# An antibody Fv against a Desulfobacterales sulfite reductase

The binder covers a largely helical surface of a Desulfobacterales sulfite reductase, where tyrosines and charged side chains border a short loop. The target sequence may represent only one domain. All structures and binding effects described here are predicted by computation, and none is measured.

Target: MAEATFQGKTFTIDEDGFLEDYETGKCEEWIQFVKDQEGIDELNDEHRKVLNVLQDYYEKNGIAPMVRVLSKVTKFKLKHIYELFPSGPGKGACKMAGLPKPTGCV

Starting Fv: VH: EVQLVESGGGLVQPGGSLRLSCAASGYTYISPIMHWVRQAPGKGLEWVGMIDRNINKTRFNPNFKDRFTISADTSKNTAYLQMNSLRAEDTAVYYCATFVLNDEMHWYWGQGTLVTVSS VL: DIQMTQSPSSLSASVGDRVTITCKSSQSLYYEYDDKNVLAWYQQKPGKAPKLLIYWASKLKSGVPSRFSGSGSGTDFTLTISSLQPEDFATYYCQQSLKPELTFGQGTKVEIK

The two are predicted to dock like this:
């Protein structure tokens, strides 16, 4: 278990850099921290759409959506999700959304 | 398969307190969300509240908020229902319930534990 | 809160009859993300925990007899028993879980004549 600090806010992360506590990392500072790690210059409306779907789904269900659900709701094909998030839907988008490391899905 | 076992029920006097436990076992895609649901004798099902252990968040039926609290011990995969200031109308079987969500959605219930509030 | 109204409150029927129980929610139970109506049907016998019959309004849980079926969408849902059997004497409940604040219909007691 490690810590990361960004813009004066401290986050507890796991060995793969995923947030340990969703409520403390459900914030813009965490999103920007992961954005910088992904090498993304600026987040656009398409990035935000993906993040919102992931957060909404997780808050209801306690798990991340499958990739096909994410693709269907956003209307983005998997290739486009990789263009938006270079590390893909799991290590990129789910991590940036503040979700814990997904188990067996996405 | 998911198994839920409630414990801690019994006879208690009005104004008393009781803590119920819900131990979960079984694996694969179990939700971090655990619900408490009760059923008074001859009555329907009434949601008491829930805990989501991943976001450390509880929600309560407003009728119980000031008297009941829900907590969890993640190291034991166990949720608790703390009931205070018990009244006769709290007499019920208390169930815990959770769901598994993957390509299907399955709800699992424990067998229930009886709480009797009587002089 | 999503209110769930179940009807009838009780019914009596003969073995072999077709039985229909309805459940109406105060708002749509459609969940766009999964493209499902998040409604479950339970059977409960005296002294037992509720037993899941149907999830997502119409999906039969494995091991449940095929005489049970669910239908409906949005706010109106139906549980059907196509040919009532003696072991189907029980109380039936609908449940929404679109919201984390679970709500249940008040139940339908099915009695065999």
């Amino acid at each position: 278990m490690a810590e990361a600090t960004f813009q004066g806010k401290t986050f507890t992360i796991d060995e793969d850099g995923f947030l340990e506590d969703y409520e403390t990392g459900k914030c813009e500072e965490w999103i920007q921290f992961v954005k910088d790690q992904e090498g993304i210059d600026e987040l656009n409306d398409e990035h935000r759409k993906v993040l919102n779907v992931l957060q909404d789904y997780y808050e209801k269900n306690g798990i991340a959506p499958m990739v096909r659900v994410l693709s269907k709701v956003t209307k983005f094909k998997l290739k486009h999700i990789y263009e938006l998030f270079p590390s893909g839907p799991g290590k990129g988008a789910c991590k940036m959304a503040g979700l814990p490391k997904p188990t067996g899905c996405v | 398969e998911v198994q839920l076992v409630e414990s801690g029920g019994g006879l208690v006097q009005p104004g008393g307190s009781l803590r119920l436990s819900c131990a979960a076992s079984g694996y694969t895609y179990i939700s971090p969300i655990m619900h408490w649901v009760r059923q008074a004798p001859g009555k329907g099902l009434e949601w008491v509240g829930m805990i989501d252990r991943n976001i450390n968040k509880t929600r309560f039926n407003p009728n119980f908020k000031d008297r009941f609290t829900i907590s969890a011990d993640t190291s034991k995969n166990t949720a608790y229902l703390q009931m205070n200031s018990l009244r006769a109308e709290d007499t019920a079987v208390y169930y815990c319930a959770t769901f598994v969500l993957n390509d299907e959605m399955h709800w699992y219930w424990g067998q229930g534990t009886l709480v009797t509030v009587s002089s | 809160d999503i209110q769930m109204t179940q009807s009838p409150s009780s019914l009596s029927a003969s073995v072999g009859d077709r039985v229909t129980i309805t459940c109406k929610s105060s708002q749509s139970l459609y969940y766009e993300y999964d493209d499902k109506n998040v409604l479950a049907w339970y059977q409960q016998k005296p002294g037992k925990a509720p037993k899941l019959l149907i999830y997502w309004a119409s999906k039969l849980k494995s091991g449940v007899p095929s005489r049970f079926s669910g239908s409906g969408s949005g706010t109106d849902f139906t549980l059907t028993i196509s040919s009532l059997q003696p072991e189907d004497f029980a109380t039936y409940y609908c449940q929404q879980s679109l919201k984390p604040e679970l709500t249940f219909g008040q139940g339908t007691k099915v009695e065999i004549k």

Numbering is sequential along each chain. Binder residues are marked VH or VL, and unmarked residues belong to the target. Initially, VL CDR1 lies along D56, Y57 and K60, VH CDR1 and CDR3 meet N61 to I63, and VH CDR2 reaches Y22, E23 and Y58. Each variant is compared with the parent sequence, the best design up to that point.

## The loops around K60

The first variant changes VL from S to T at position 97 and L to Y at position 98. The serine's backbone hydrogen-bonds to K60, which the leucine only grazes. The result is expected to be a much weaker binder. No reliable complex emerges, perhaps because the larger side chains crowd K60.

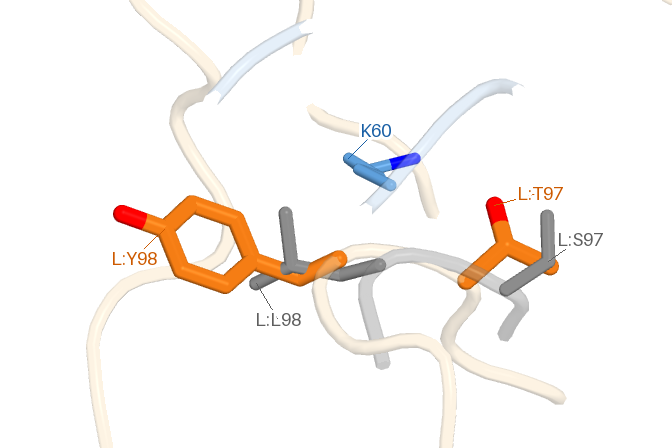
VL S to T at position 97 and L to Y at position 98 beside K60, with old side chains gray, new ones orange and target residues blue. These views use one predicted model apiece and draw its polar contacts as dashes; some don't hold up in repeat predictions, and the text doesn't count them.

The next combines VH I to D at position 33, VH I to R at position 55 and VL Y to M at position 31. The isoleucines contact N61 and the Y22/E23 pair, respectively, while the tyrosine rests against Y57 and K60 and hydrogen-bonds to N61. A much weaker binder is expected. Its placement is uncertain, though methionine plainly lacks the tyrosine's hydroxyl and ring.

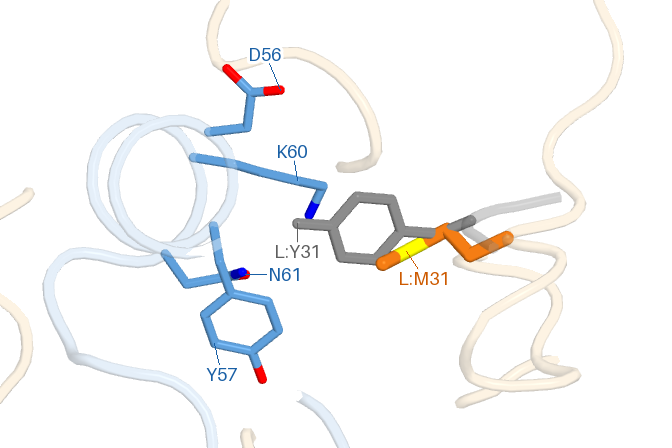
VL Y to M at position 31 near D56, Y57, K60 and N61, overlaid on the parent's pose.

A single replacement follows, V to D at VL position 38, where valine makes no steady target contact. This variant is expected to be a stronger binder and becomes the parent sequence. The aspartate forms a salt bridge with K60, which apparently outweighs the loss of contacts from VH N54 to Y58 and from VH I55 to E23.

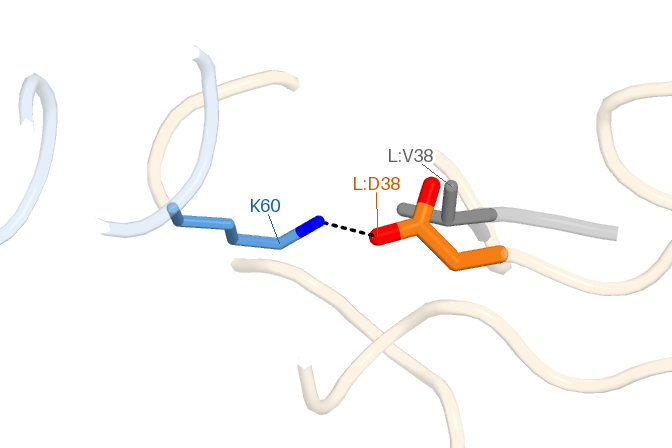
VL V to D at position 38, with K60.

## The surface around Y58 and N61

VH I to Q at position 33 and N to I at position 54 accompany VL Y to W at position 31. VH I33 lies against N61 and G62, VH N54 brushes E20 and Y58, and VL Y31 contacts Y57, K60 and N61. Together they are expected to give a far weaker binder. No dependable pose results; tryptophan may be too large for the tyrosine's niche, but its effect is not isolated.

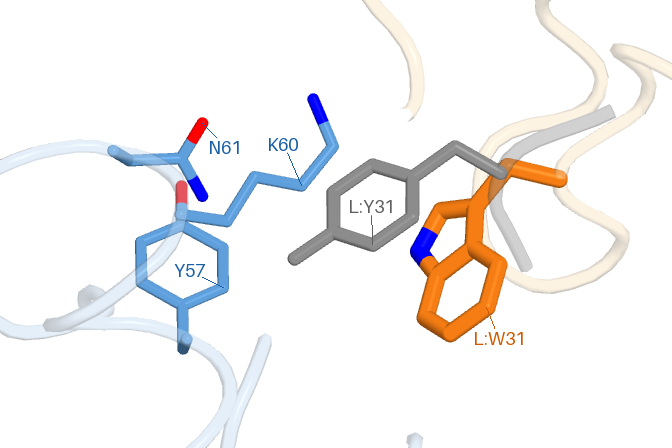
VL Y to W at position 31 near Y57, K60 and N61, overlaid on the parent's pose.

Another variant pairs VH I to F at position 55, which contacts Y22 and Y58, with VL Y to D at position 31, beside Y57, K60 and N61. It too is expected to be a much weaker binder, and it lacks a convincing docked structure. Aspartate could complement K60 in charge, but probably cannot supply the ring's reach and packing.

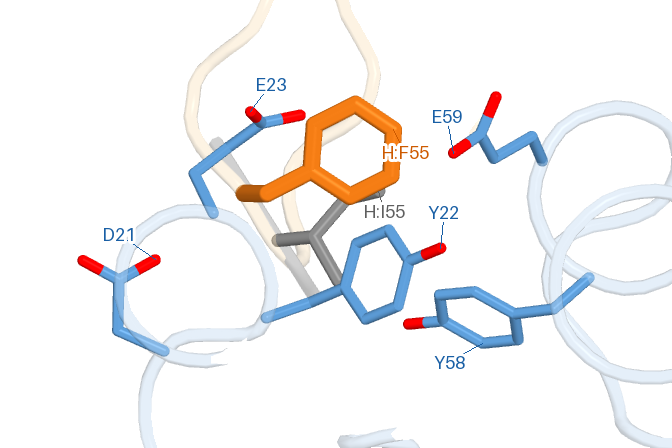
VH I to F at position 55, with D21, Y22, E23, Y58 and E59.

L to I at VH position 101 comes with D to A at VL position 34. The leucine touches N61, and the aspartate skims Y57. The expectation is a weaker binder. The isoleucine meets I63 instead, and the alanine only grazes V73 and K75. VH P32 gains contact with I63, but VH I55 leaves Y22 and VL Y31 leaves Y57, suggesting a net loss of packing.

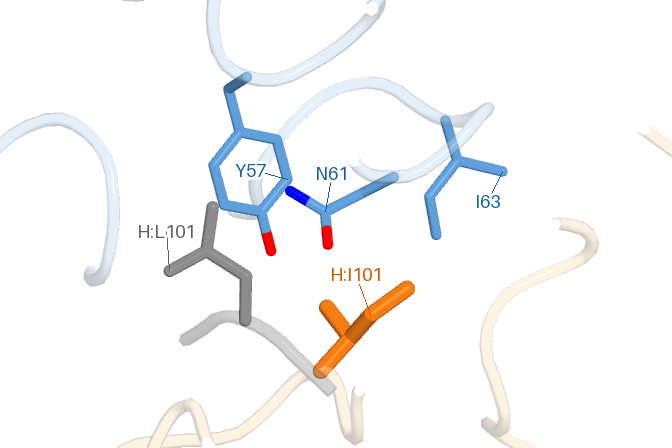
VH L to I at position 101 near Y57, N61 and I63, with the parent overlaid on the new pose.

Within VH, one variant makes Y to N at position 29, I to L at position 33 and V to S at position 100. The tyrosine rests on T103 and the isoleucine on N61 and G62, while the valine has no stable target contact. This combination is expected to be a far weaker binder. The complex is too uncertain to show which replacement matters.

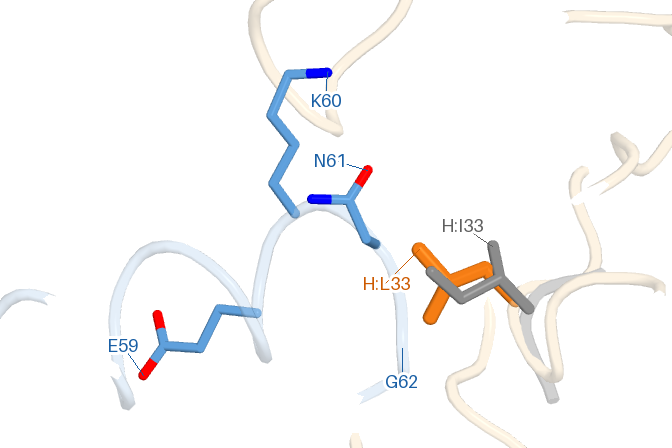
VH I to L at position 33, with E59, K60, N61 and G62.

VH N to G at position 54 is then tested with VH F to Y at position 99. The asparagine lightly touches E20 and Y58, and the phenylalanine presses against N61. Again a much weaker binder is expected, with no trustworthy pose. Glycine may loosen its loop, or the added hydroxyl may fit poorly near N61.

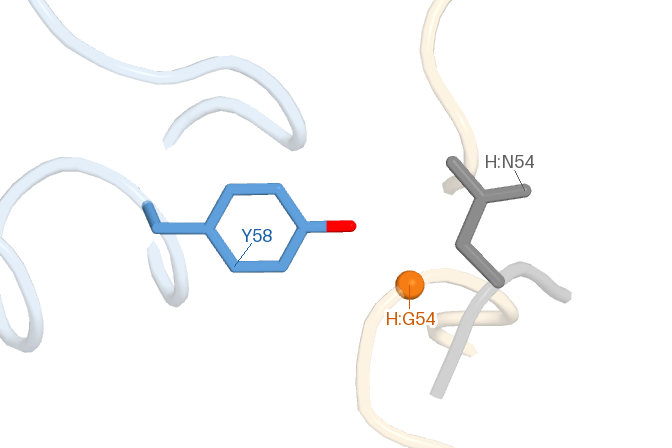
VH N to G at position 54 near Y58, overlaid on the parent's pose.

## The stretch from Y57 to I63

The next variant carries VH I to N at position 33, VH E to L at position 104 and VL D to Y at position 34. The isoleucine contacts N61 and G62, the glutamate has no steady partner, and the aspartate barely reaches Y57. It is expected to be a stronger binder and is adopted as the parent sequence. VH N33 hydrogen-bonds to the backbone of E59 and K60, VH L104 touches N61, and VL Y34 both packs against and hydrogen-bonds to Y57. VH L101 loses N61 and VL Y31 loses Y57. A short amide plausibly suits exposed backbone, and a ring suits Y57, but their contributions cannot be separated.

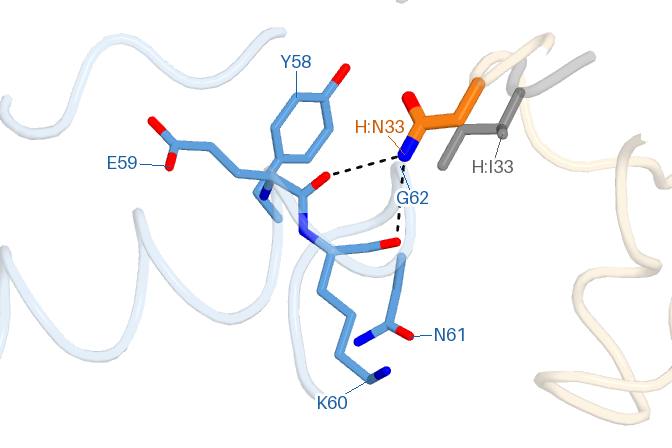
VH I to N at position 33, with Y58, E59, K60, N61 and G62.

In VH, P to N at position 32 is combined with D to N at position 52. The proline sits against G62, and the aspartate contacts Y58 through packing and a hydrogen bond. This pair is expected to yield a stronger binder, and both replacements enter the parent sequence. VH N32 hydrogen-bonds to the G62 backbone through its own backbone and its side chain, while VH N52 preserves the Y58 contacts. The gain may reflect hydrogen-bond donors that proline lacks, or less negative charge near an acidic patch. Nearby, VH Y29 gains M66, VH N54 gains P100 and VH L101 trades I63 for N61, while VH N33 loses E59 and VH L104 loses N61.

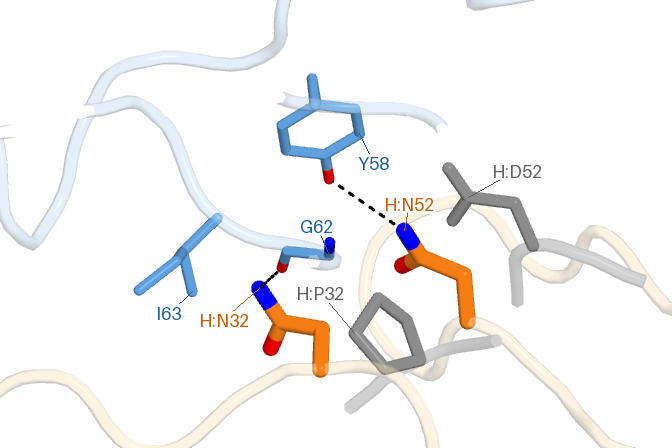
VH P to N at position 32 and D to N at position 52, with Y58, G62 and I63.

VH F to I at position 99 and L to P at position 101 are joined by VL Y to R at position 31. All three original residues contact N61; the leucine also meets Y57, and the tyrosine K60. The variant is expected to be a much weaker binder. The Fv shifts, with VH I99 against K60 and VH P101 against Y57, N61 and I63, and VH N32 loses its backbone pairing with G62. The arginine lies close to K60, so repulsion may contribute.

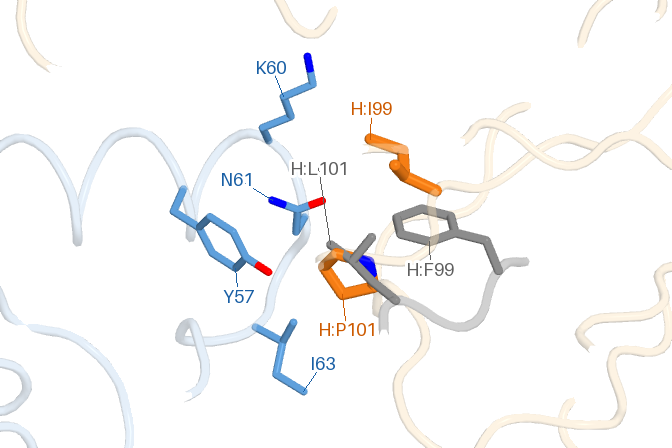
VH L to P at position 101 and F to I at position 99, with Y57, K60, N61 and I63.

A further variant has VH N to F at position 33, VH F to Y at position 99 and VL Y to D at position 34. These positions contact, respectively, the K60 backbone, N61, and Y57 with V69. A far weaker binder is expected, and no credible complex forms. Phenylalanine cannot make the asparagine's hydrogen bond and aspartate gives up the ring beside Y57, so either could contribute.

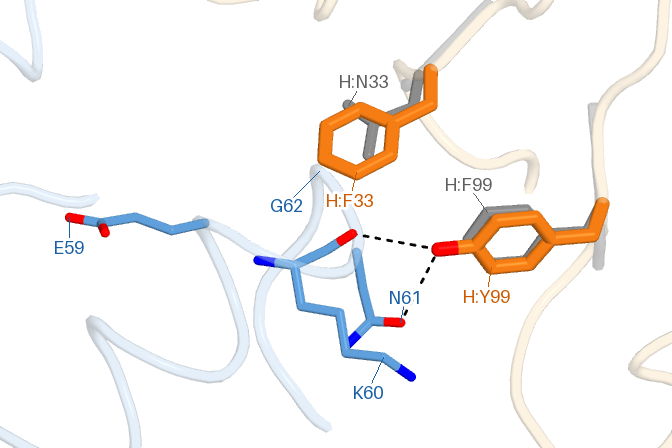
VH N to F at position 33 and F to Y at position 99, with E59, K60, N61 and G62.

## The center and flanks of the interface

VH Y to W at position 29 is tested alongside VL Y to H at position 31 and S to D at position 97. VH Y29 covers M66 and G104, VL Y31 contacts K60 and N61, and the VL S97 backbone binds K60. The product is expected to be a much weaker binder. Its pose is unresolved, although histidine may be too short to reach N61 as tyrosine does.

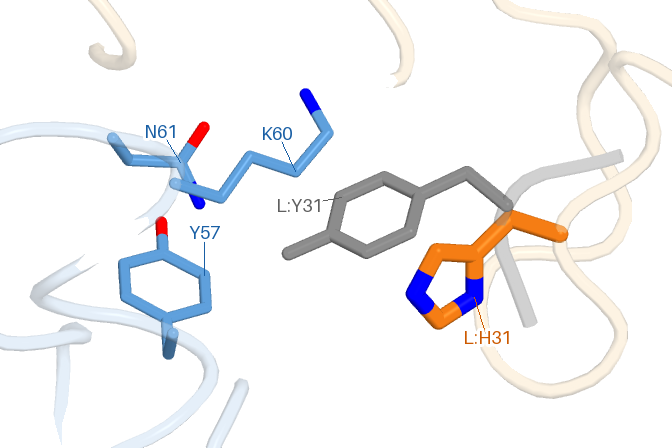
VL Y to H at position 31 near Y57, K60 and N61, overlaid on the parent's pose.

Aromatic side chains enter through VH S to H at position 31, VH I to Y at position 55 and VL S to W at position 97. VH S31 hydrogen-bonds to the N61 backbone, VH I55 touches Y22 and P100, and VL S97 engages K60 through its backbone. This variant is expected to be a far weaker binder. The tryptophan retains the K60 bond and the tyrosine meets Y22 and Y58, but the histidine finds no steady contact. VH N32 also loses its backbone pairing with G62, suggesting that added bulk unseats VH CDR1.

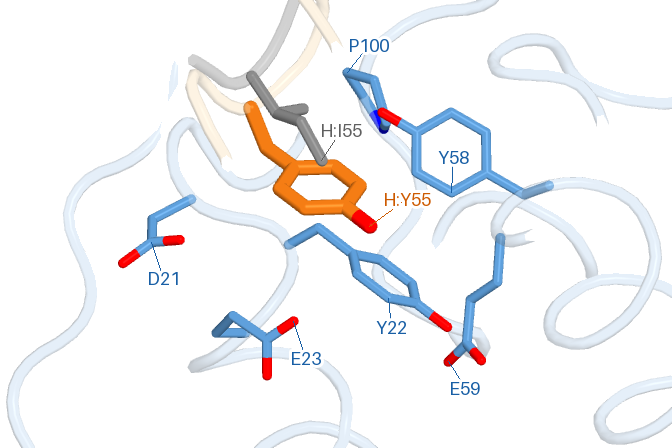
VH I to Y at position 55, with D21, Y22, E23, Y58, E59 and P100.

VH L to P at position 101 and VL Y to R at position 31 recur as a pair. The leucine contacts Y57 and N61, and the tyrosine K60 and N61. Even with VH F99 intact, a much weaker binder is expected. The proline keeps the leucine's partners, while the arginine forms a salt bridge with D56 but sits near K60 and loses the N61 bond. The Fv shifts again, implying that the salt bridge is poor compensation.

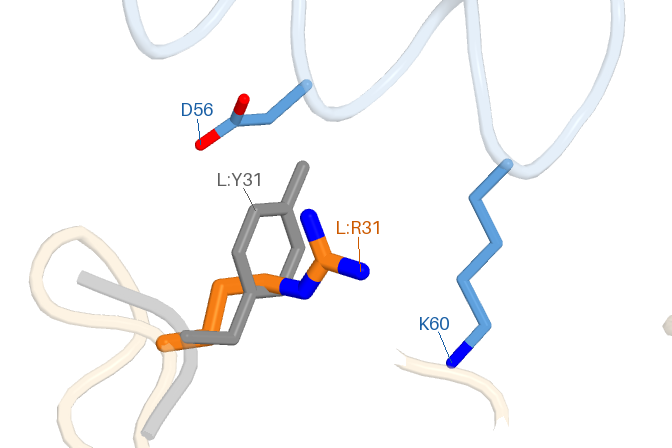
VL Y to R at position 31 near D56 and K60, with the parent overlaid on the new pose.

VH L to P at position 101, beside Y57 and N61, is also paired with VL D to E at position 35, which has no steady target contact. This variant is expected to be neither a stronger nor a weaker binder, and the parent sequence stays. The proline touches N61 and I63, and the glutamate remains unengaged. VH N33 regains E59, while VH D103 loses its salt bridge with R68. Proline thus appears tolerable, pointing to VL R31 as the main liability in the preceding variant.

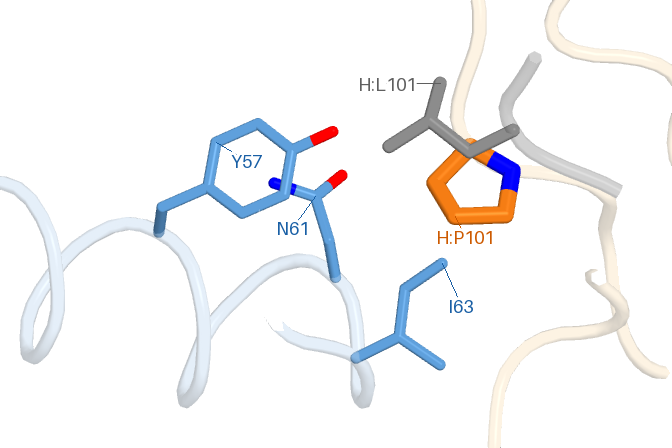
VH L to P at position 101, with Y57, N61 and I63.

## The complete interface

The best design carries VH N32, N33, N52 and L104 with VL Y34 and D38. It is expected to be a much stronger binder than the starting Fv, with moderate confidence in its modelled interface.

Final Fv: VH: EVQLVESGGGLVQPGGSLRLSCAASGYTYISNNMHWVRQAPGKGLEWVGMINRNINKTRFNPNFKDRFTISADTSKNTAYLQMNSLRAEDTAVYYCATFVLNDLMHWYWGQGTLVTVSS VL: DIQMTQSPSSLSASVGDRVTITCKSSQSLYYEYYDKNDLAWYQQKPGKAPKLLIYWASKLKSGVPSRFSGSGSGTDFTLTISSLQPEDFATYYCQQSLKPELTFGQGTKVEIK

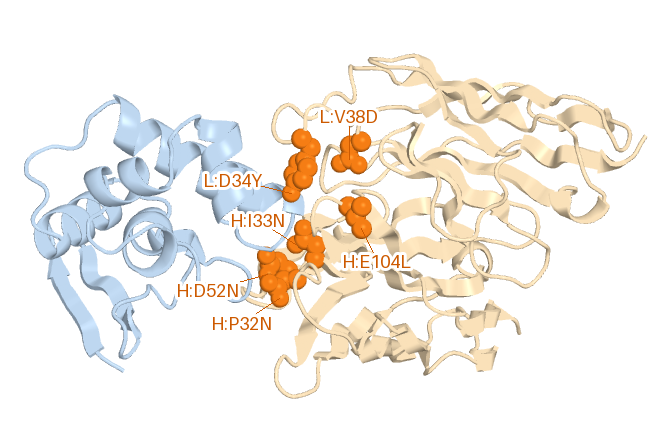
The final complex, with the target pale blue, the binder pale orange and side chains that differ from the start as orange spheres.

The predictions favor a binder centered on Y57 to G62. K60 calls for an acidic partner, VL D38, the only replacement tested alone. The exposed backbone of K60, N61 and G62 suits small polar residues, as in VH S31, N32 and N33, and Y58 accepts the amide of VH N52. Tyrosines at VL positions 31, 33 and 34 combine packing with hydrogen bonds along D56, Y57, K60 and N61, while VH F99 and L101 supply nonpolar contact at N61. At the edges, VH I55 covers Y22 and P100, and VH K57, R59 and D103 pair with E23, E59 and R68, although these salt bridges are not tested directly.

The predictions disfavor positive charge beside K60, bulky side chains at VH positions 31 and 33, and replacing VL Y31, VL S97 or VH F99. These cautions all come from combined replacements, so the cost of each remains uncertain.